Designing a minibinder against an isochorismatase-like domain-containing protein

A helical tryptophan marks one end of the binding site on this isochorismatase-like domain-containing protein. From there the surface runs past an aspartate-bearing loop and along two helices, where alanines and leucines are bordered by arginines. The binder is an 80-residue minibinder that meets this surface with its second and third helices. All structures and binding effects described here come from evaluating computer-generated models, and none is measured.

Target sequence: MRQILLVVDVQGCFSPPPWLIEGINALSTRMPCAALIELHDESQTPFSSQLGWCPPRTDRCLVNAKQIFIKHGYAPSPAALDYLKQSQADRILVCGIQTDTCVLAAGFALFDAGLHPTLITDLTVGSSLDRSGELGIKLWKHHFGRTIHSRDVLAELI

Starting binder sequence: SKEEEKEKRVEELKKKMEELEEEFEKKYGEGDSEEAKKKREIFELMARVFNFMVDRFKDTGDREDYEGVIEFLELAADFI

Backbone model:
């Protein structure tokens, strides 16, 4: 089975918990890993005018990914989607921050592209609305139906 | 207390993994076969996954996370 690990917004400004970085980096040793990094561009997505806040214009990717795609809004960039479509992966495994925001937005974009997104339920963190991620996981199951636990990802590799 | 219970569970999980690591080392710690090398690579990955799962449980305190580590230890034991 060919899989790609898609990592949403695990970057300095979002202060990911160390276990999230550790778990993502463990899995990235066994499959291709692409990271999405949110950087501010008011002309692309006017975060400042709409929310009174914006992400930084520069930031660090905190995971070991060979492919890094910049995005300026909730959904993945067109370049990231094109990369994933061209990969012909059997499964796109999604993880990262935040379960009910950019992760969920990635799910809709991947679903619309026909890529059958699968969320790794223990490698995600929710927004301040529900940091456990349970709300985002419920929405993910409702809309896309595909979830997996990291232990089951590993069990498939052995 | 609830924190003391969590700490005891974390220590118990770590001890179980240490026992598996010792068992694995006795069985596959040496040898240059492709099978032995592959086993060591996979078990090293299992150890990293174990560590992240324990750290997540320490952060959340959730029963589901604890049970997940137990199930993972069973997977690791079966692998050996």
């Amino acid at each position: 089975m060919r899989q790609i690990l898609l990592v949403v917004d695990v970057q300095g400004c979002f202060s990911p918990p160390p276990w999230l970085i550790e778990g993502i980096n463990a899995l990235s040793t066994r499959m291709p890993c692409a990271a999405l990094i949110e950087l501010h561009d008011e002309s692309q997505t006017p975060f400042s005018s709409q929310l009174g806040w914006c992400p930084p214009r520069t930031d660090r990717c905190l995971v070991n990914a060979k492919q890094i795609f910049i995005k300026h809004g909730y959904a993945p960039s067109p370049a990231a989607l094109d990369y994933l479509k061209q990969s012909q992966a059997d499964r796109i495994l999604v993880c990262g921050i935040q379960t009910d925001t950019c992760v969920l937005a990635a799910g809709f974009a991947l679903f619309d592209a026909g890529l059958h997104p699968t969320l790794i339920t223990d490698l995600t963190v929710g927004s301040s609305l529900d940091r456990s991620g349970e709300l985002g996981i419920k929405l993910w199951k409702h809309h896309f139906g595909r979830t997996i636990h990291s232990r089951d990802v590993l069990a498939e590799l052995i | 207390s609830k924190e003391e219970e969590k700490e005891k569970r974390v220590e118990e999980l770590k001890k179980k993994m240490e026992e598996l690591e010792e068992e694995f080392e006795k069985k596959y710690g040496e040898g240059d076969s492709e099978e032995a090398k592959k086993k060591r690579e996979i078990f090293e990955l299992m150890a990293r996954v174990f560590n992240f799962m324990v750290d997540r449980f320490k952060d959340t305190g959730d029963r589901e996370d604890y049970e997940g580590v137990i199930e993972f230890l069973e997977l690791a034991a079966d692998f050996i």

Mutations are always in the binder. Each trial is compared with the parent sequence, meaning the best design up to that point.

Trial 1. p.Arg48Phe is predicted to be strongly deleterious. In the parent sequence, Arg48 of helix 2 rests against target Ala26, while the variant has no reliable docked arrangement. Arginine can lay its flexible stem on a small hydrophobic residue and keep its charge in water, which a rigid ring may be unable to imitate here.

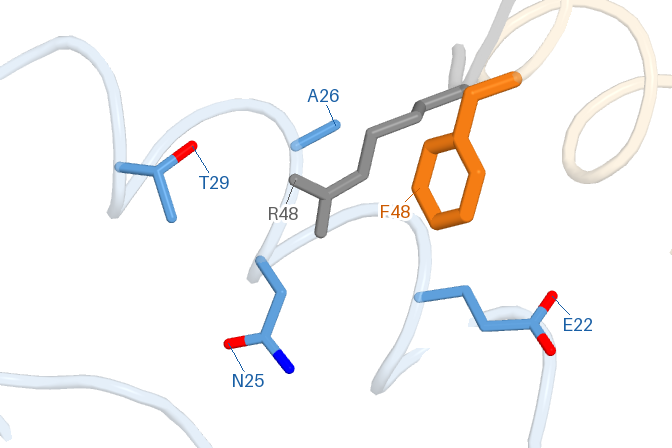
p.Arg48Phe beside target Glu22, Asn25, Ala26 and Thr29, with the old side chain in gray, the new one in orange and target residues in blue. These views use one predicted model apiece and draw its polar contacts as dashes; the text follows the consensus of the predictions, so the two can differ.

Trial 2. With p.Arg56Tyr and p.Gly68Trp, the design ranks far lower. Arg56, on helix 2, normally lies against target Trp19 and Asp122 and hydrogen-bonds to the Asp122 backbone, while Gly68 on helix 3 only grazes target Arg151. The variant cannot be placed with confidence. Loss of the arginine or crowding by the tryptophan could each be responsible.

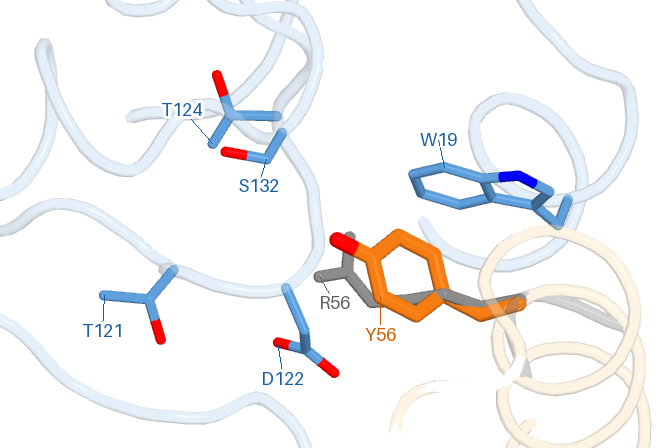
p.Arg56Tyr, overlaid on the parent's pose, near target Trp19, Thr121, Asp122, Thr124 and Ser132.

Trial 3. p.Phe72Leu, in helix 3, improves the modelled interface. The phenylalanine packs against target Arg151 and Leu154, whereas the leucine only brushes them. Binder Leu75 now reaches Leu154, and the salt bridge from binder Glu71 to Arg151 disappears. The smaller side chain may let the helix settle more comfortably, although the contacts alone do not make the gain obvious. Leu72 is carried forward.

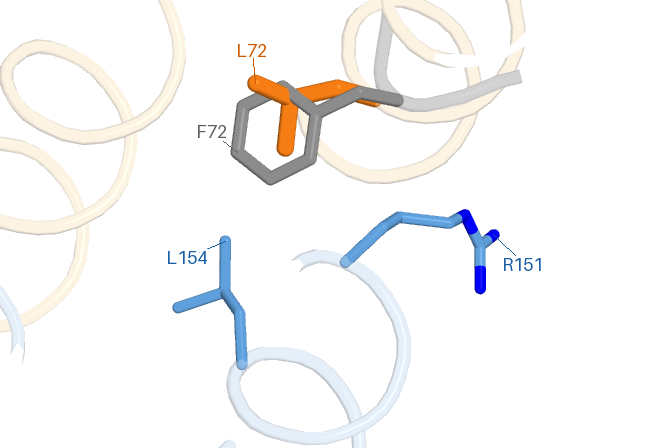
p.Phe72Leu with target Arg151 and Leu154.

Trial 4. p.Phe79Tyr is predicted to be neutral. Either ring, near the end of helix 3, packs against target Ile158, so the added hydroxyl seems easy to accommodate. The salt bridge between binder Glu71 and target Arg151 returns without a clear benefit. Phe79 stays.

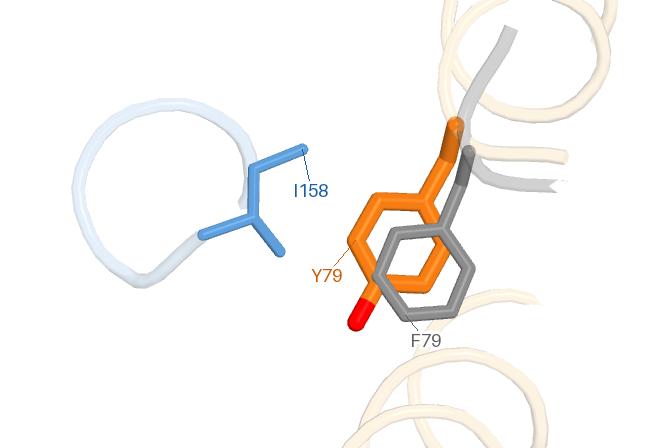
p.Phe79Tyr next to target Ile158.

Trial 5. p.Glu71Asp leaves the ranking essentially unchanged. The shorter acid on helix 3 largely withdraws from target Arg151, and binder Leu72 packs against that arginine instead. The exchange may even out, or the Glu71 contact may simply contribute little. The parent sequence keeps glutamate.

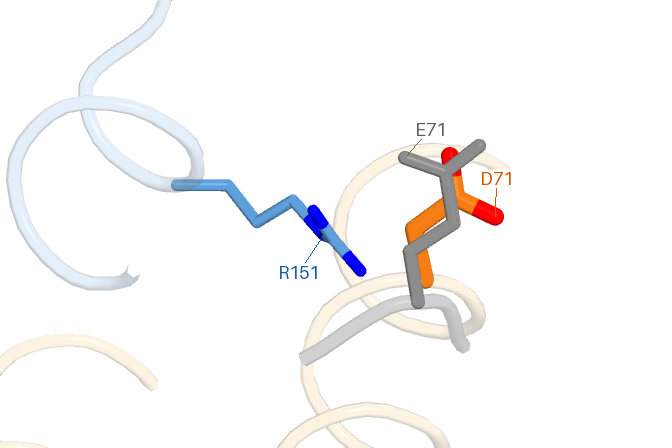
p.Glu71Asp next to target Arg151.

Trial 6. Combining p.Arg56Leu with p.Leu75Tyr makes the modelled interaction much weaker. No trustworthy pose emerges. A leucine side chain at 56 cannot hydrogen-bond to the backbone of target Asp122, and tyrosine may be too large where Leu75 fits against target Leu154, Ala155 and Ile158. The two effects cannot be separated.

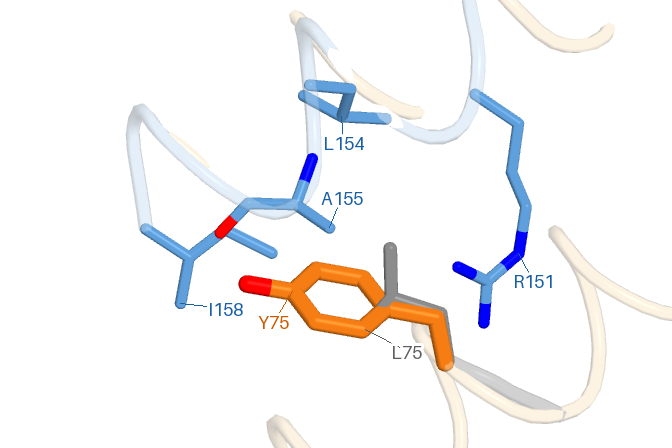
p.Leu75Tyr, overlaid on the parent's pose, among target Arg151, Leu154, Ala155 and Ile158.

Trial 7. p.Leu45Gln together with p.Arg56Trp is predicted to destabilize the complex severely. Leu45 of helix 2 bridges the two target helices in the parent sequence, touching Ala26, Arg30 and Leu154. Glutamine brings a polar amide to that largely nonpolar spot, and tryptophan removes the positive charge beside target Asp122. Either could explain why the model finds no convincing binding mode.

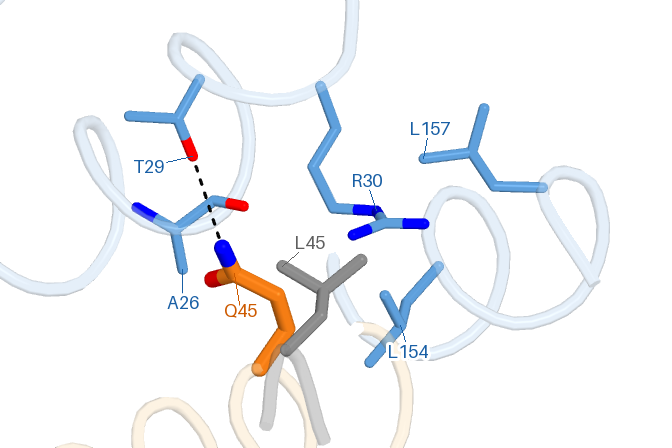
p.Leu45Gln among target Ala26, Thr29, Arg30, Leu154 and Leu157.

Trial 8. p.Asp59Val has no appreciable effect on the modelled interface. The aspartate, on helix 2, both touches target Trp19 and hydrogen-bonds to it, and valine keeps only the packing. The hydrogen bond therefore looks dispensable when a small nonpolar side chain sits against the ring. Asp59 is retained.

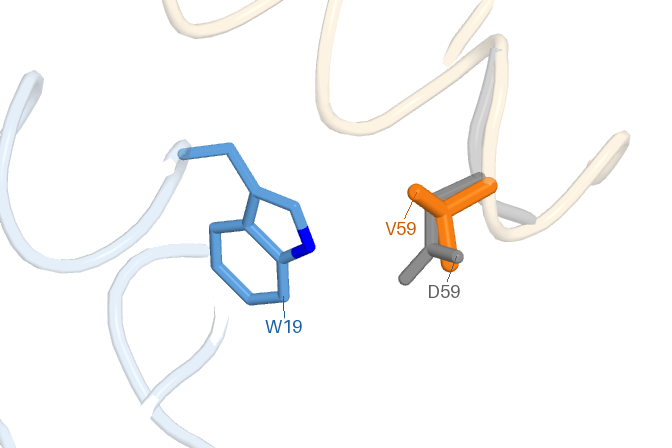
p.Asp59Val beside target Trp19.

Trial 9. The modelled interface deteriorates with p.Arg48Gln and p.Leu75Val. Gln48 scarcely reaches target Ala26, and Val75 gives up target Leu154 and Ala155, keeping just a glancing contact with Ile158. Both side chains are shorter than those they replace, so thinner packing is a plausible cause. The salt bridge from binder Glu71 to target Arg151 reappears but does not rescue the design.

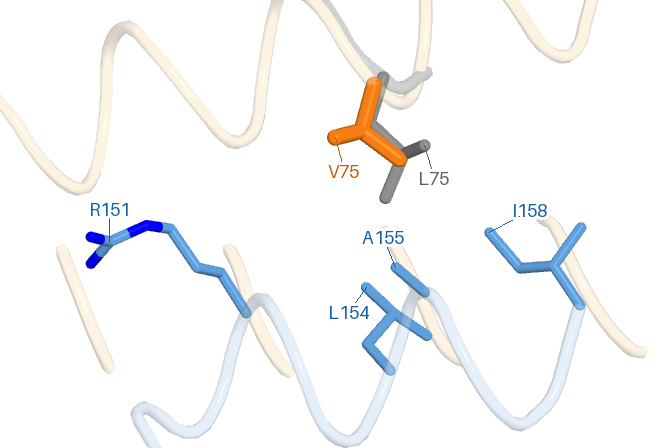
p.Leu75Val with target Arg151, Leu154, Ala155 and Ile158.

Trial 10. A variant carrying p.Val49Ile and p.Phe52Met, both in helix 2, ranks level with the parent sequence. Ile49 keeps target Leu154 and extends to Leu27. Met52 still covers target Trp19, Gly23 and Leu123 but leaves Glu22 and Ser150, and binder Asp59 stops packing on Trp19. Gains and losses may cancel in this conservative hydrophobic pair, which is not adopted.

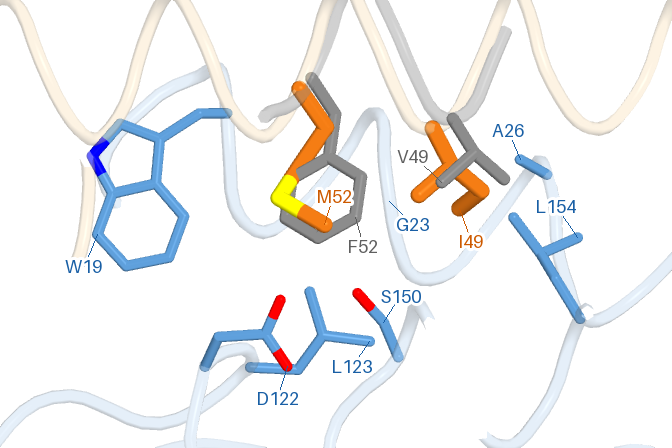
p.Phe52Met and p.Val49Ile with target Trp19, Gly23, Ala26, Asp122, Leu123, Ser150 and Leu154.

Trial 11. p.Arg56Lys neither strengthens nor weakens the modelled interaction to any real degree. Lysine packs less against target Asp122, yet preserves the hydrogen bond to its backbone and the contact with Trp19. Another long, positively charged side chain appears able to do the job. Arg56 remains.

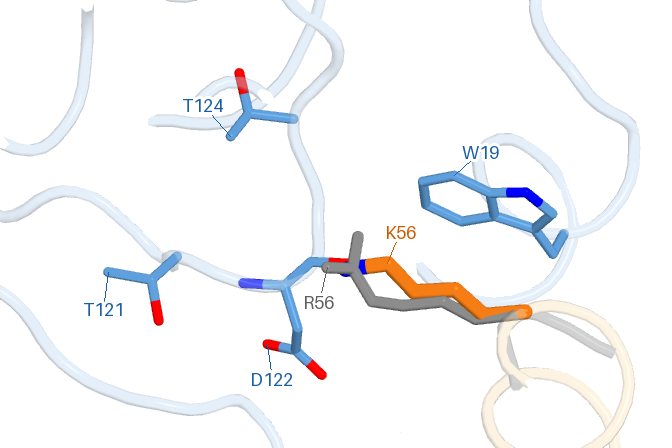
p.Arg56Lys near target Trp19, Thr121, Asp122 and Thr124.

Trial 12. The pair p.Leu45Phe and p.Arg56Asn is predicted to be highly deleterious. The binder's position on the target becomes uncertain. Phenylalanine is hydrophobic but may be too bulky for the space by target Ala26 and Leu154, while asparagine lacks the reach and charge that arginine offers the Asp122 loop. Which matters more is unresolved.

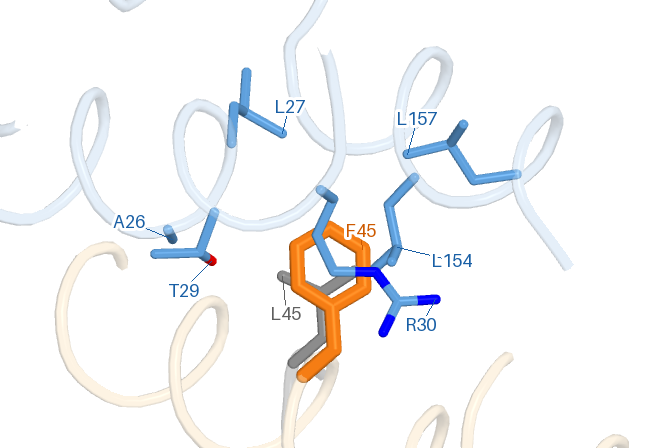
p.Leu45Phe among target Ala26, Leu27, Thr29, Arg30, Leu154 and Leu157.

Trial 13. Introducing p.Ile42Val and p.Leu45Glu sends the design far down the ranking. Ile42 of helix 2 touches target Ile158 in the parent sequence, but the variant yields no dependable complex to inspect. Placing a carboxylate against target Ala26 and Leu154 seems costlier than trimming an isoleucine, even with Arg30 nearby, though neither mutation is tested alone.

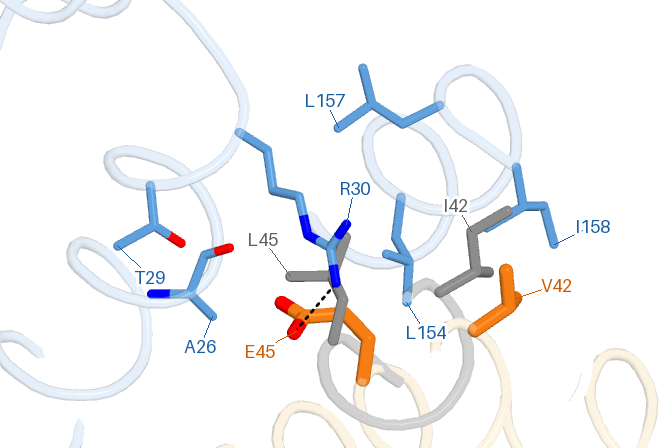
p.Leu45Glu and p.Ile42Val with target Ala26, Thr29, Arg30, Leu154, Leu157 and Ile158.

Trial 14. p.Asp55Ser with p.Glu71Arg leaves the predicted stability of the complex about where it is. Serine removes a negative charge on helix 2 close to target Glu22 and lightly touches that residue and Trp19. Arg71 packs against target Arg151 and makes a backbone hydrogen bond with it, but brings like charges together. One repulsion may be traded for another, and neither mutation is kept.

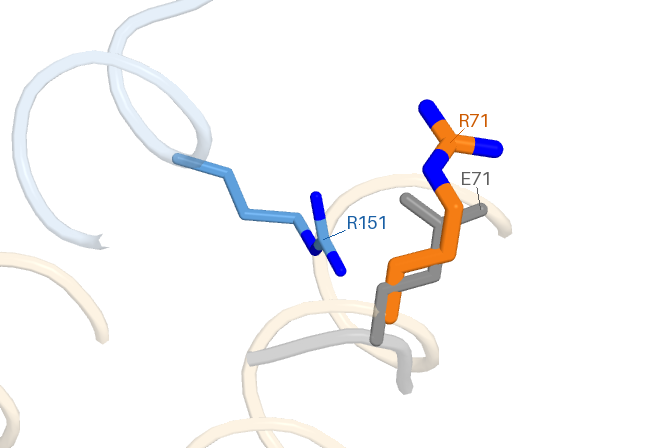
p.Glu71Arg beside target Arg151.

Trial 15. When p.Leu45Gln accompanies p.Phe52Met, the modelled interface deteriorates sharply. No well-defined pose remains to show what happens to the packing around target Trp19 and Leu154. Since Met52 is tolerated in trial 10, suspicion falls on the polar Gln45, with the caveat that Ile49 may compensate in that earlier variant.

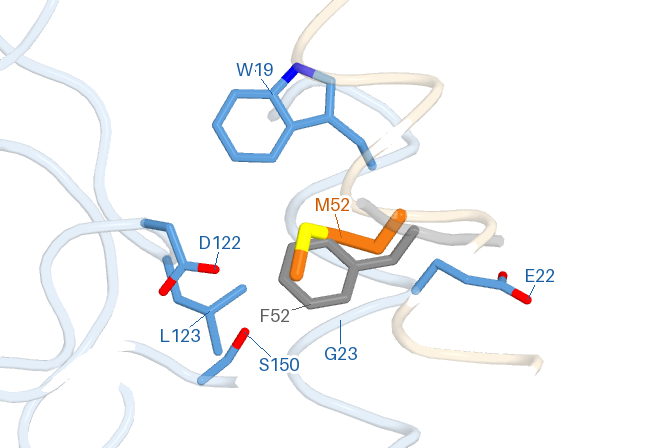
p.Phe52Met with target Trp19, Glu22, Gly23, Asp122, Leu123 and Ser150.

Trial 16. p.Ile42Asp and p.Asp55Gly together are predicted to stabilize the complex. Asp42 forms a salt bridge with target Arg30 while still touching Ile158. Gly55 only skims target Trp19 and no longer presents an acid to Glu22, and binder Leu45 gains contact with target Leu157. Better charge matching at both ends of the helix is a reasonable explanation, but the credit cannot be divided. Both mutations join Leu72 in the parent sequence.

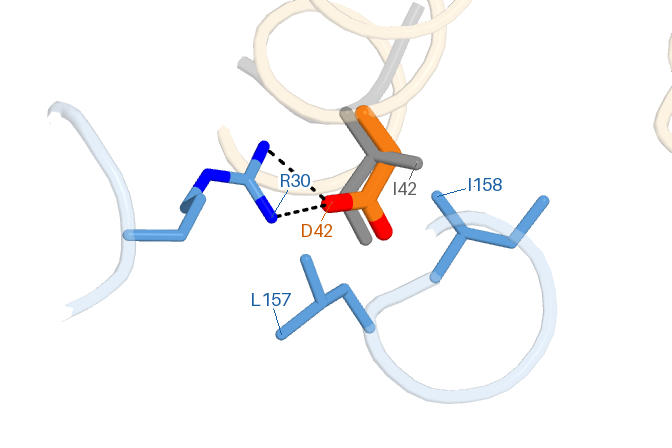
p.Ile42Asp with target Arg30, Leu157 and Ile158.

Trial 17. With p.Arg56Ser and p.Asp59Trp, the modelled interaction gets much weaker. Ser56 keeps target Trp19 and the hydrogen bond to the Asp122 backbone, but no longer packs on Asp122. Trp59 loses the hydrogen bond to Trp19 while spreading across target Pro17, Trp19, Val125 and Arg131, bonding to the backbone of the last. Binder Met53 gains target Arg151, and binder Phe52 leaves Glu22. These contacts do not readily explain so large a drop, though losing the long cation at 56 may contribute.

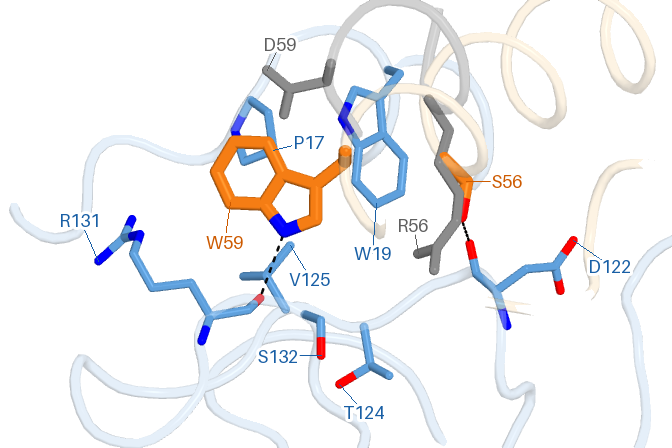
p.Asp59Trp and p.Arg56Ser with target Pro17, Trp19, Asp122, Thr124, Val125, Arg131 and Ser132.

Trial 18. The combination of p.Lys38Ala and p.Arg56Lys is predicted to make little difference. Alanine removes a positive charge on helix 2 near target Arg30 and makes no lasting contact. Lys56 keeps only Trp19 this time, and binder Glu64 comes close to the like-charged target Glu134. Together with trial 17, this suggests that the Asp122 hydrogen bond alone does not decide the outcome. The parent sequence is unchanged.

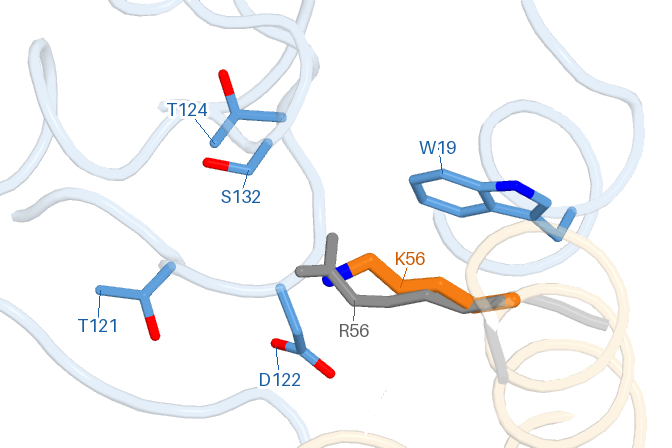
p.Arg56Lys near target Trp19, Thr121, Asp122, Thr124 and Ser132.

Trial 19. p.Met53Gln plus p.Leu75Lys ranks about the same as the parent sequence. Met53, on helix 2, hardly meets target Asp122 and Ser150, whereas glutamine hydrogen-bonds to both. Lys75 abandons the patch of target Leu154, Ala155 and Ile158, and binder Glu71 stops packing on Arg151. The new polar bonds may offset the lost packing. Neither mutation is carried forward.

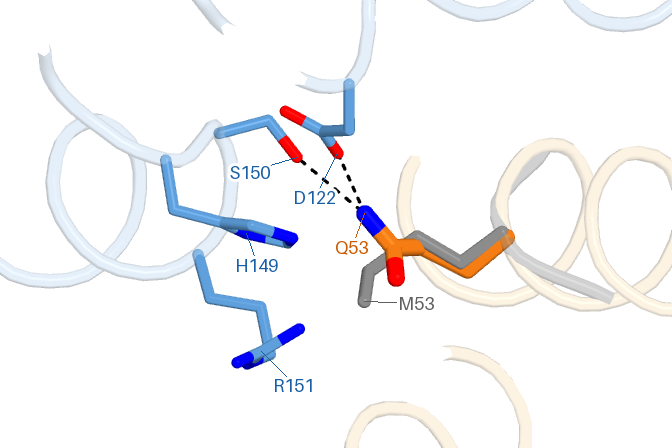
p.Met53Gln with target Asp122, His149, Ser150 and Arg151.

The best design overall is the one from trial 16, carrying p.Ile42Asp, p.Asp55Gly and p.Phe72Leu. It ranks far higher than the starting binder, and its interface is predicted with confidence. In this model binder Glu71 is salt-bridged to target Arg151, and binder Glu41 makes a backbone hydrogen bond with target Arg30.

Final binder sequence: SKEEEKEKRVEELKKKMEELEEEFEKKYGEGDSEEAKKKREDFELMARVFNFMVGRFKDTGDREDYEGVIELLELAADFI

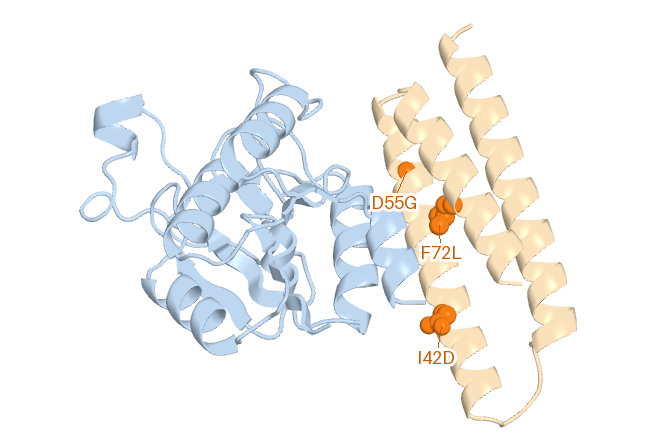
The final complex, with the target in pale blue, the binder in pale orange and side chains that differ from the start as orange spheres.

The predictions favor a binder with a hydrophobic stripe along helix 2. Leu45, Met46 and Val49 cover target Leu154 and its neighbours, and Phe52 lies against target Trp19, Gly23 and Leu123. The pair Ile49 and Met52 is an acceptable alternative. On helix 3, leucine is preferred to phenylalanine at 72, and Leu75 and either Phe79 or Tyr79 meet target Ile158. Leu75 can give way to lysine, at least alongside Gln53.

Around that stripe, the models favor arginine at 48 over target Ala26, and arginine or lysine at 56 between target Trp19 and Asp122. They also favor an acid at 42 facing target Arg30, combined with removal of the acid at 55 near target Glu22. Position 59 accepts aspartate or valine, and 71 appears permissive.

The changes to avoid are phenylalanine at 48, replacement of Leu45, and uncharged residues at 56. Every such variant is predicted to bind far more weakly, although the evidence for 45 and 56 comes entirely from double mutants. Extra bulk deserves caution too, since none of the aromatic rings introduced here improves the modelled interface.